Client: The target is a DUF4177 domain-containing protein from Paracoccus: MDAFEYTVIPAPSRGEKDSQAKTATDRYALAVASELNRMAGDGWEYLRADVLPSEERSGLTGRVTTYHNLLVFRRPKKG

The starting minibinder is: FSKAELERAKAIAIFQQIRALASGQMKGMTAKDLFKKLVKHIDLNKPAHRVLYQLLQYLVEAEKNGASREEALEYIRKLHDKFVAGL

Modelled complex:
Amino acid sequence: MDAFEYTVIPAPSRGEKDSQAKTATDRYALAVASELNRMAGDGWEYLRADVLPSEERSGLTGRVTTYHNLLVFRRPKKG
Amino acid sequence: FSKAELERAKAIAIFQQIRALASGQMKGMTAKDLFKKLVKHIDLNKPAHRVLYQLLQYLVEAEKNGASREEALEYIRKLHDKFVAGL
Repeated sequence: MDAFEYTVIPAPSRGEKDSQAKTATDRYALAVASELNRMAGDGWEYLRADVLPSEERSGLTGRVTTYHNLLVFRRPKKG
Repeated sequence: FSKAELERAKAIAIFQQIRALASGQMKGMTAKDLFKKLVKHIDLNKPAHRVLYQLLQYLVEAEKNGASREEALEYIRKLHDKFVAGL
């Protein structure tokens, strides 16, 4: 029986400070790599990412949509 | 980090920036601006990068043609499996 468990974390909101990373994109890539390796240390494999909306009330009558940047991981369940 | 780990993470980071633009999270950034910023990181010999390039081109056209945020995010979501398969 093949079973997986899944978890979700917020994607990094900023890049890592690193004098060797010459662009903002490279610094952000380091932040992503750090999260991937942190999760891998607990056996989590990167599966996918997504941006999912949520609606929240703003005052009594207003509504705002918040977009969440998410990284999704999976790992085999202990068996 | 190994070179392969960093290359994989960079591709994922680029995809995240594409999603952030499409969802309205990059204030003052146009799709054309993002294309210029990111195209220098694209290597068309890599299958995942071909998907990233396709997405960047799509966003420029979608912005020009007035596509809704929901339409853009759905297009991006449809290509995500192809992107991951090429990583």

Consultant: Every structure and binding change here is computed by a model, not measured.

Client: The first variant changes binder Leu6 to Phe and Ile12 to Leu. Leu6 touches target Leu30; Ile12 touches Val32 and Tyr46. Beneficial, detrimental or neutral?

Consultant: Detrimental, as predicted. The model cannot place the binder confidently, so the cause is unclear.

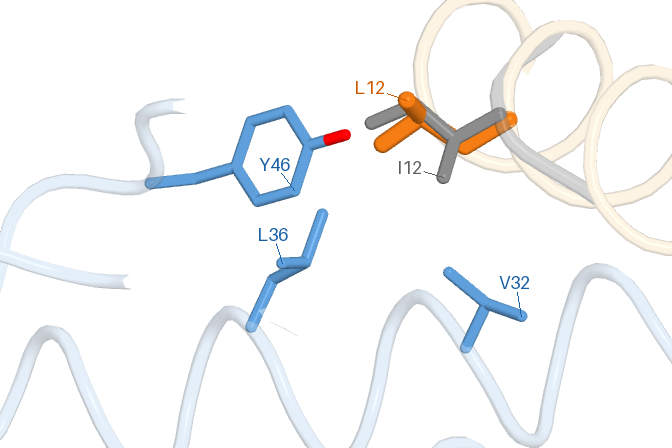
Binder Ile12 to Leu near Val32, Leu36 and Tyr46, with the old side chain gray, the new orange and target residues blue. The close-ups each come from a single predicted structure, whose polar contacts are dashed; the description keeps to bonds found in a majority of the models.

Client: Are Ala13 to Val and Gln17 to His likely to hurt? Ala13 sits against target Tyr28 and Ala29; Gln17 grazes Thr25.

Consultant: Yes, predicted binding falls, with no reliable arrangement. Branched valine may crowd the target helix.

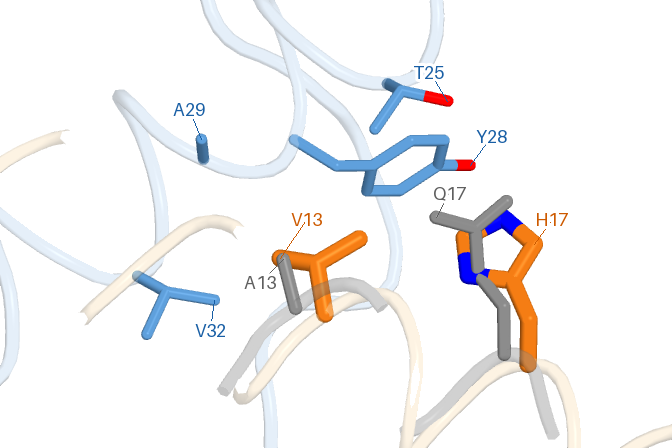
Ala13 to Val and Gln17 to His near target Thr25, Tyr28 and Ala29.

Client: Keep or cut Lys10 to Asn with Gln17 to His? Lys10 salt-bridges target Asp26 and touches Ala29.

Consultant: Cut; modelled binding worsens and placement is uncertain. Asparagine cannot form that salt bridge, though His17 could also be responsible.

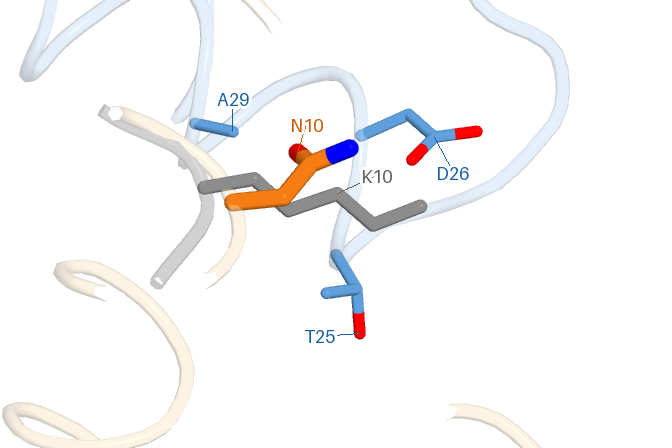
Lys10 to Asn near target Thr25, Asp26 and Ala29.

Client: What is the impact of Gln16 to Leu with Arg19 to Gln? Gln16 skims target Ala11, Tyr28, Ala49, Asn69 and Leu71. Arg19 touches Ala49 through Val51, hydrogen-bonding to Ala49's backbone.

Consultant: Strongly positive in the prediction, making this the best design so far. Leu16 nestles against target Ala11, Tyr28, Ala49 and Leu71, while Gln19 keeps the contacts without the hydrogen bond. Leucine plausibly suits that greasy patch better than a polar amide, but neither change is tested alone.

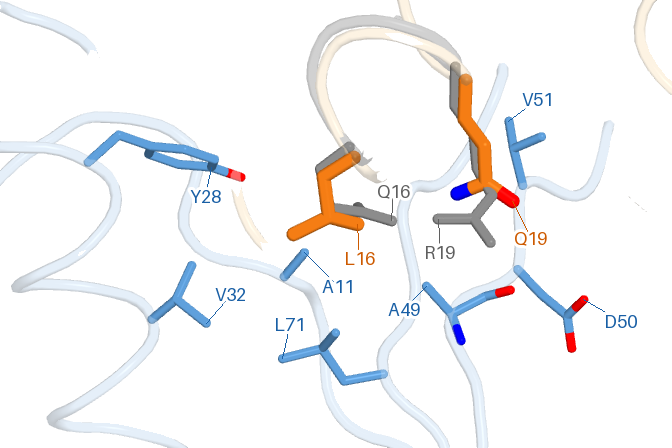
Gln16 to Leu and Arg19 to Gln near target Tyr28, Ala49, Val51 and Leu71.

Client: On that new base, true or false: Ala13 to Leu with Leu87 to Lys costs binding. Ala13 meets target Tyr28 and Ala29; Leu87 meets Tyr46.

Consultant: True, a large predicted loss. Leu13 trades target Ala29 for Thr25, Lys87 finds no lasting partner, and binder Leu16 loses Tyr28. The extra bulk at 13 may wedge the helices apart.

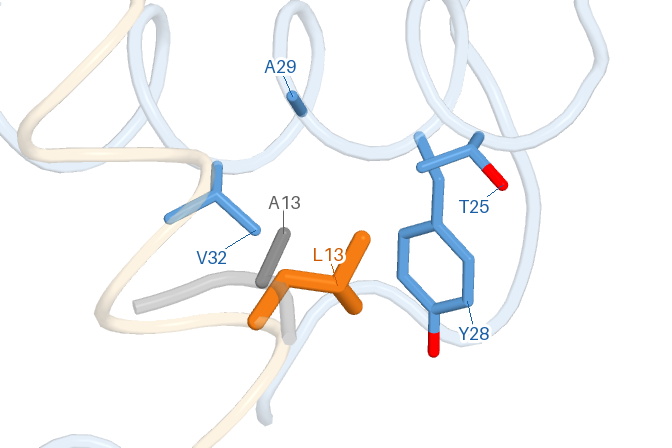
Ala13 to Leu near target Thr25, Tyr28 and Ala29.

Client: How would you label Lys10 to Asn with Ala13 to Trp, both facing target Ala29?

Consultant: Highly detrimental, by prediction, with no dependable fit. Removing the charge beside target Asp26 and crowding alanine's small space could both contribute.

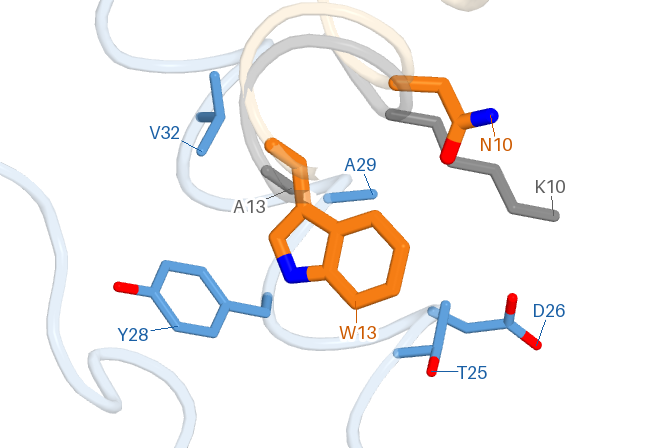
Ala13 to Trp and Lys10 to Asn near target Asp26, Tyr28 and Ala29.

Client: Would Lys10 to Tyr with Leu73 to Phe hurt? Lys10 pairs with target Asp26; Leu73 touches Val51.

Consultant: Yes, predicted binding drops sharply. Tyr10 hydrogen-bonds to target Asp26 and Phe73 adds Tyr67, but binder Leu38 and His41 lose Thr25 and Thr23 respectively. A hydrogen bond may be a poor substitute for the charge pair.

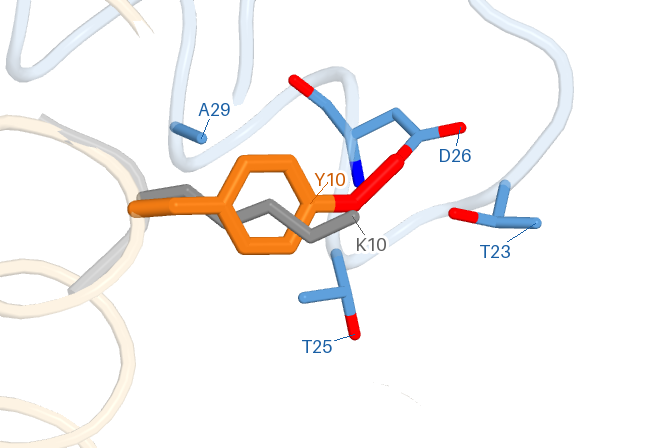
Lys10 to Tyr near target Thr23, Thr25, Asp26 and Ala29.

Client: Your call on Ser23 to Thr with Leu73 to Val? Both touch target Val51, and Ser23 also meets Tyr67.

Consultant: Indifferent; modelled binding is about flat, so neither is adopted. Both keep their partners, suggesting this patch accepts modest changes in shape.

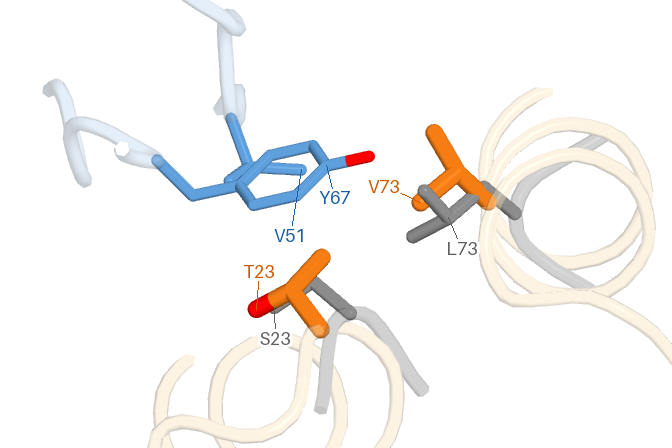
Ser23 to Thr and Leu73 to Val near target Val51 and Tyr67.

Client: What about Ile12 to Val with Gln19 to Asp? Ile12 contacts target Val32, Leu36 and Tyr46; Gln19 spans Ala49 through Val51.

Consultant: A strongly negative prediction. Val12 loses target Leu36, and Asp19 retains only Val51. Shorter side chains probably leave gaps, and target Asp50 may repel the new carboxylate.

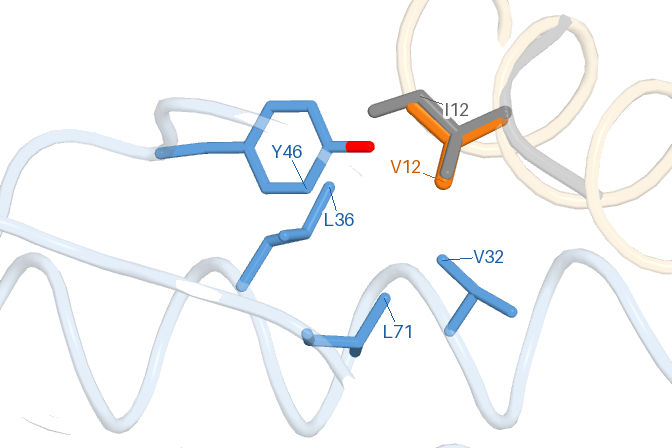
Ile12 to Val near target Val32, Leu36 and Tyr46.

Client: True or false: Ala9 to Phe with Leu16 to Ile costs binding. Ala9 touches target Val32 and Ala33; Leu16 occupies the patch by Tyr28 and Leu71.

Consultant: True, and the computed loss is large. Phe9 trades target Val32 for Leu36, while Ile16 trades Ala11 for Val32. The ring may shift the binder helix, though either change could be responsible.

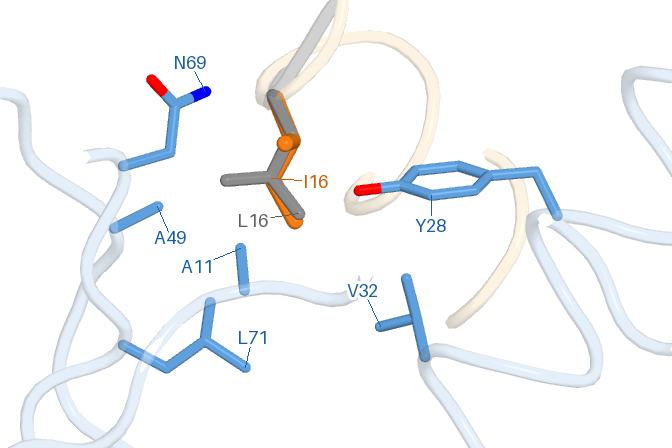
Leu16 to Ile near target Ala11, Tyr28, Val32 and Leu71.

Client: Which label fits Ala9 to Glu with Ser23 to Gly? Ala9 meets target Val32 and Ala33; Ser23 meets Val51 and Tyr67.

Consultant: Detrimental, in the model. Glu9 keeps only Ala33, Gly23 hardly reaches its partners, and binder Phe1 loses three neighbors on the target helix. A charge probably suits Ala9's nonpolar surroundings poorly.

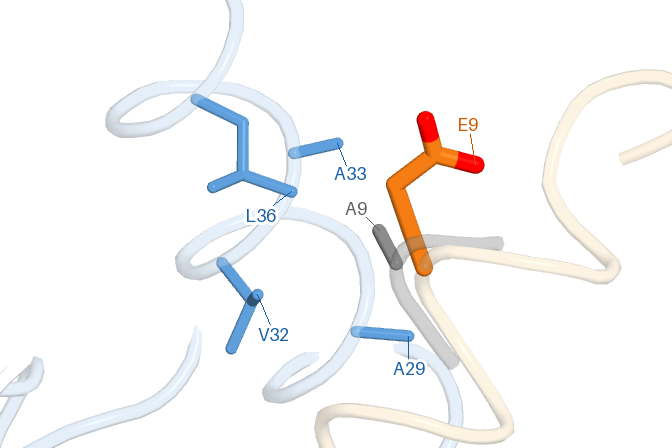
Ala9 to Glu near target Val32, Ala33 and Leu36.

Client: Is Ala13 to Pro with Val84 to Ala likely to hurt? Ala13 rests on target Tyr28 and Ala29; Val84 brushes Tyr46 and Leu47.

Consultant: Yes, severely, the model predicts, and no trustworthy complex emerges. Proline lacks the backbone hydrogen a helix needs and may distort this one.

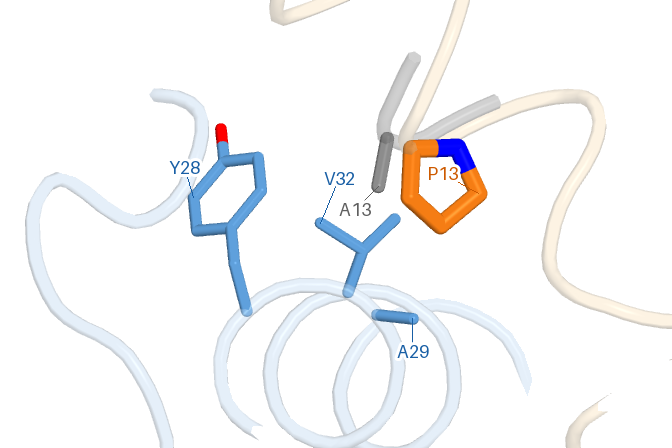
Ala13 to Pro near target Tyr28, Ala29 and Val32.

Client: Keep or cut Lys10 to Arg with Gln19 to Arg? They contact target Asp26 and Asp50 respectively.

Consultant: Cut; predicted binding is far worse, with no settled placement. Charge alone doesn't explain it: Arg10 stays positive, and the starting design accommodates Arg19.

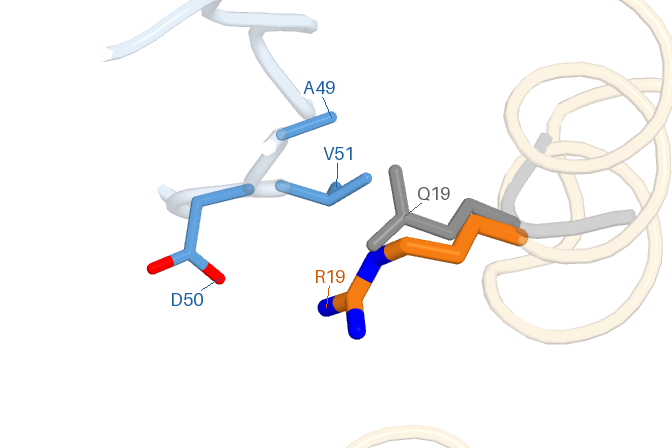
Gln19 to Arg near target Ala49, Asp50 and Val51.

Client: How do Phe1 to Tyr and Arg8 to Lys affect binding? Phe1 covers target Leu30, Ala33, Ser34 and Asn37; Arg8 grazes Leu36 and Tyr46.

Consultant: Negatively, the prediction says. Tyr1 loses Ser34, and Lys8 makes no stable contact. The added hydroxyl might unseat the ring, but these small shifts explain little.

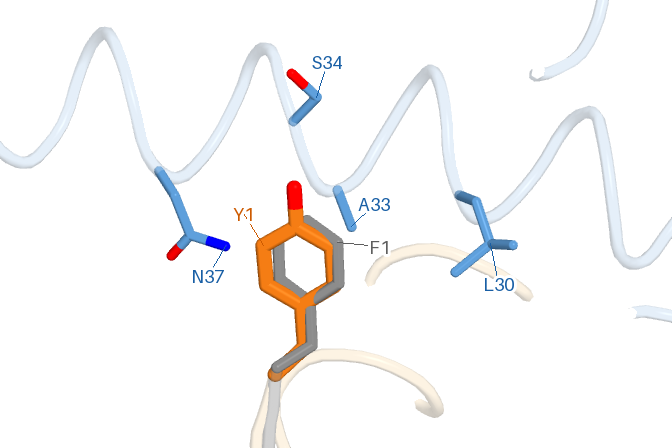
Phe1 to Tyr near target Leu30, Ala33, Ser34 and Asn37.

Client: True or false: Ala9 to Leu with Leu16 to Ile costs binding. Ala9 adjoins target Val32 and Ala33; Leu16 touches Ala11, Tyr28, Ala49 and Leu71.

Consultant: True, a steep predicted drop. Leu9 keeps only Ala33, Ile16 again trades Ala11 for Val32, and binder Ile12 loses Val32 and Leu36. Bulk at 9 may lift its neighbor off the target.

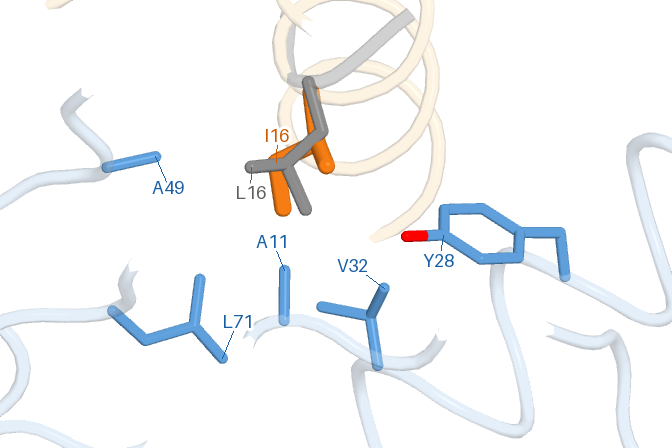
Leu16 to Ile near target Ala11, Tyr28, Val32 and Leu71.

Client: Your label for Leu6 to Asn with Arg69 to Tyr? Leu6 now only skims target Leu30 and Ala33; Arg69 hydrogen-bonds to Tyr67.

Consultant: Detrimental, as computed. Asn6 merely brushes Ala33, and Tyr69 holds no target contact. A rigid ring probably cannot copy arginine's flexible reach.

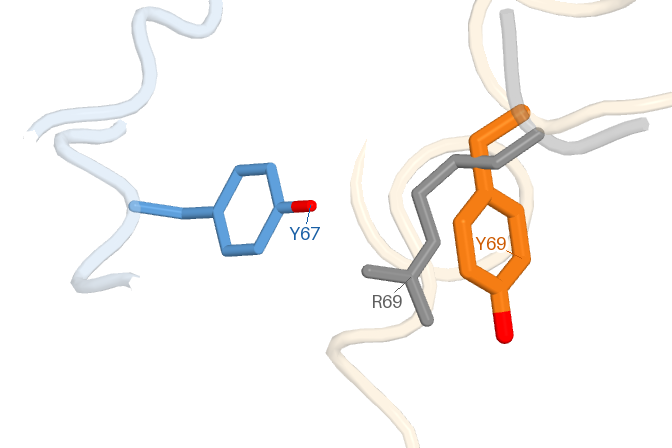
Arg69 to Tyr near target Tyr67.

Client: Would Ala9 to Phe with Gln19 to Val hurt? Ala9 lies against target Val32 and Ala33, Gln19 along Ala49 through Val51.

Consultant: Yes, expected binding is much weaker and the binder's position is uncertain. Crowding at 9 is again plausible, and valine lacks glutamine's length and polar tip.

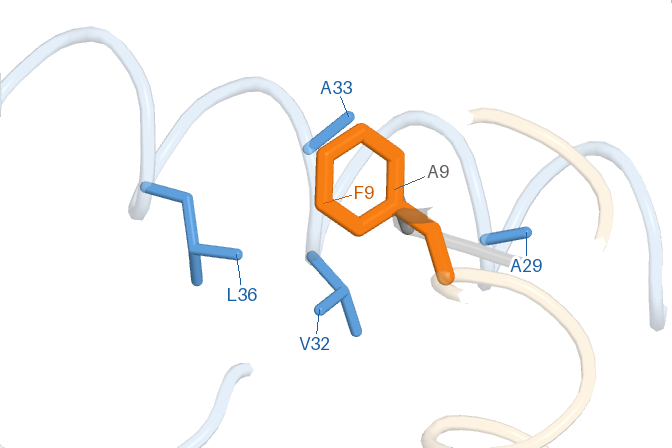
Ala9 to Phe near target Val32, Ala33 and Leu36.

Client: Keep or cut Leu16 to Ile with His80 to Gln? Leu16 sits by target Tyr28 and Leu71; His80 touches Arg48 and hydrogen-bonds to Ala49's backbone.

Consultant: Keep; predicted binding improves, giving a new best design so far. Ile16 contacts target Ala11, Tyr28, Asn69 and Leu71. Gln80 retains histidine's contacts and also lies against Ala49, whose backbone now bonds to Gln19 too. Two amides may suit this exposed strand, though credit cannot be divided. The result also points to position 9 as the trouble in the earlier Ile16 variants.

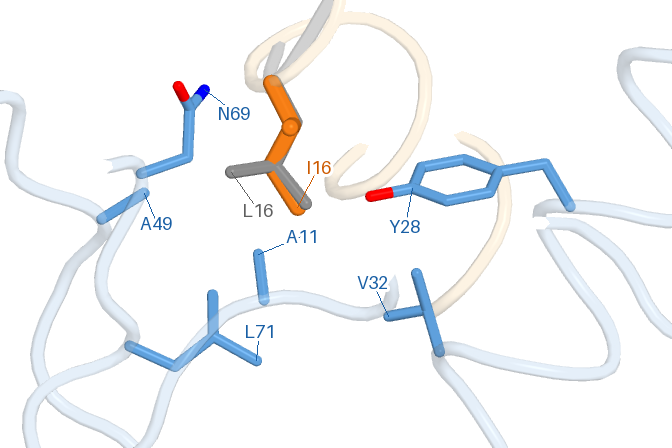
Leu16 to Ile near target Ala11, Tyr28, Asn69 and Leu71.

Client: From there, what is the impact of Arg8 to Met with Leu73 to Ile? Arg8 grazes target Leu36 and Tyr46; Leu73 now touches Tyr67.

Consultant: Negligible in the prediction, so neither is kept. Met8 settles against target Tyr46, Ile73 adds Val51, and binder Arg77 salt-bridges Asp50. Extra contacts need not mean a better design.

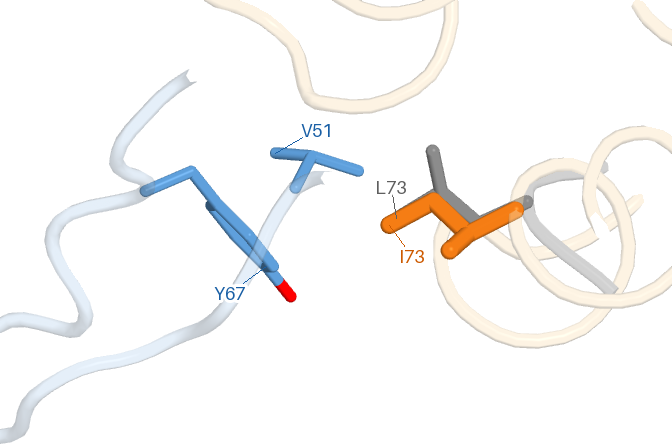
Leu73 to Ile near target Val51 and Tyr67.

Client: Which design comes out on top?

Consultant: The one carrying Gln16 to Ile, Arg19 to Gln and His80 to Gln. Its interface is confidently modelled, and predicted binding is far better than at the start: FSKAELERAKAIAIFIQIQALASGQMKGMTAKDLFKKLVKHIDLNKPAHRVLYQLLQYLVEAEKNGASREEALEYIRKLQDKFVAGL

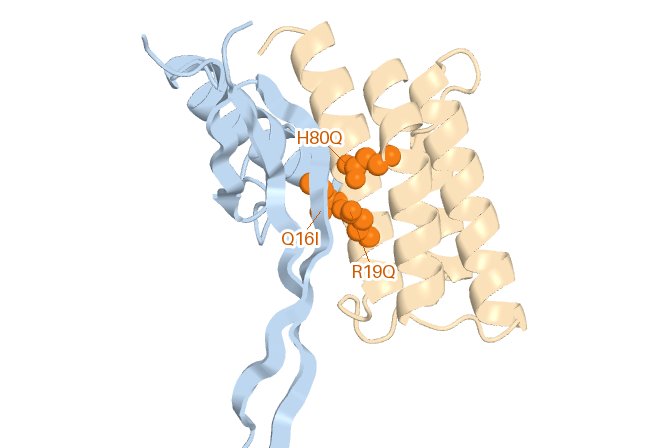
The final complex, with the target pale blue, the binder pale orange and changed side chains as orange spheres.

Client: What does this target want from a binder?

Consultant: The predictions favor a close fit along the target helix: small alanines at binder positions 9 and 13, Phe1 over Leu30 and Ala33, Ile12 against Val32 and Tyr46, and Lys10 paired with Asp26. Position 16 suits leucine or isoleucine, between target Tyr28 and Leu71.

Along the strands, they favor glutamines at binder positions 19 and 80, bonding to target Ala49's backbone, and Arg69 beside Tyr67. Binder position 73 tolerates valine or isoleucine.

They argue against bulk at 9 or 13, charge at 9, proline at 13, replacing Lys10 and shortening Gln19. Since every variant pairs two changes, each single-position preference remains an inference.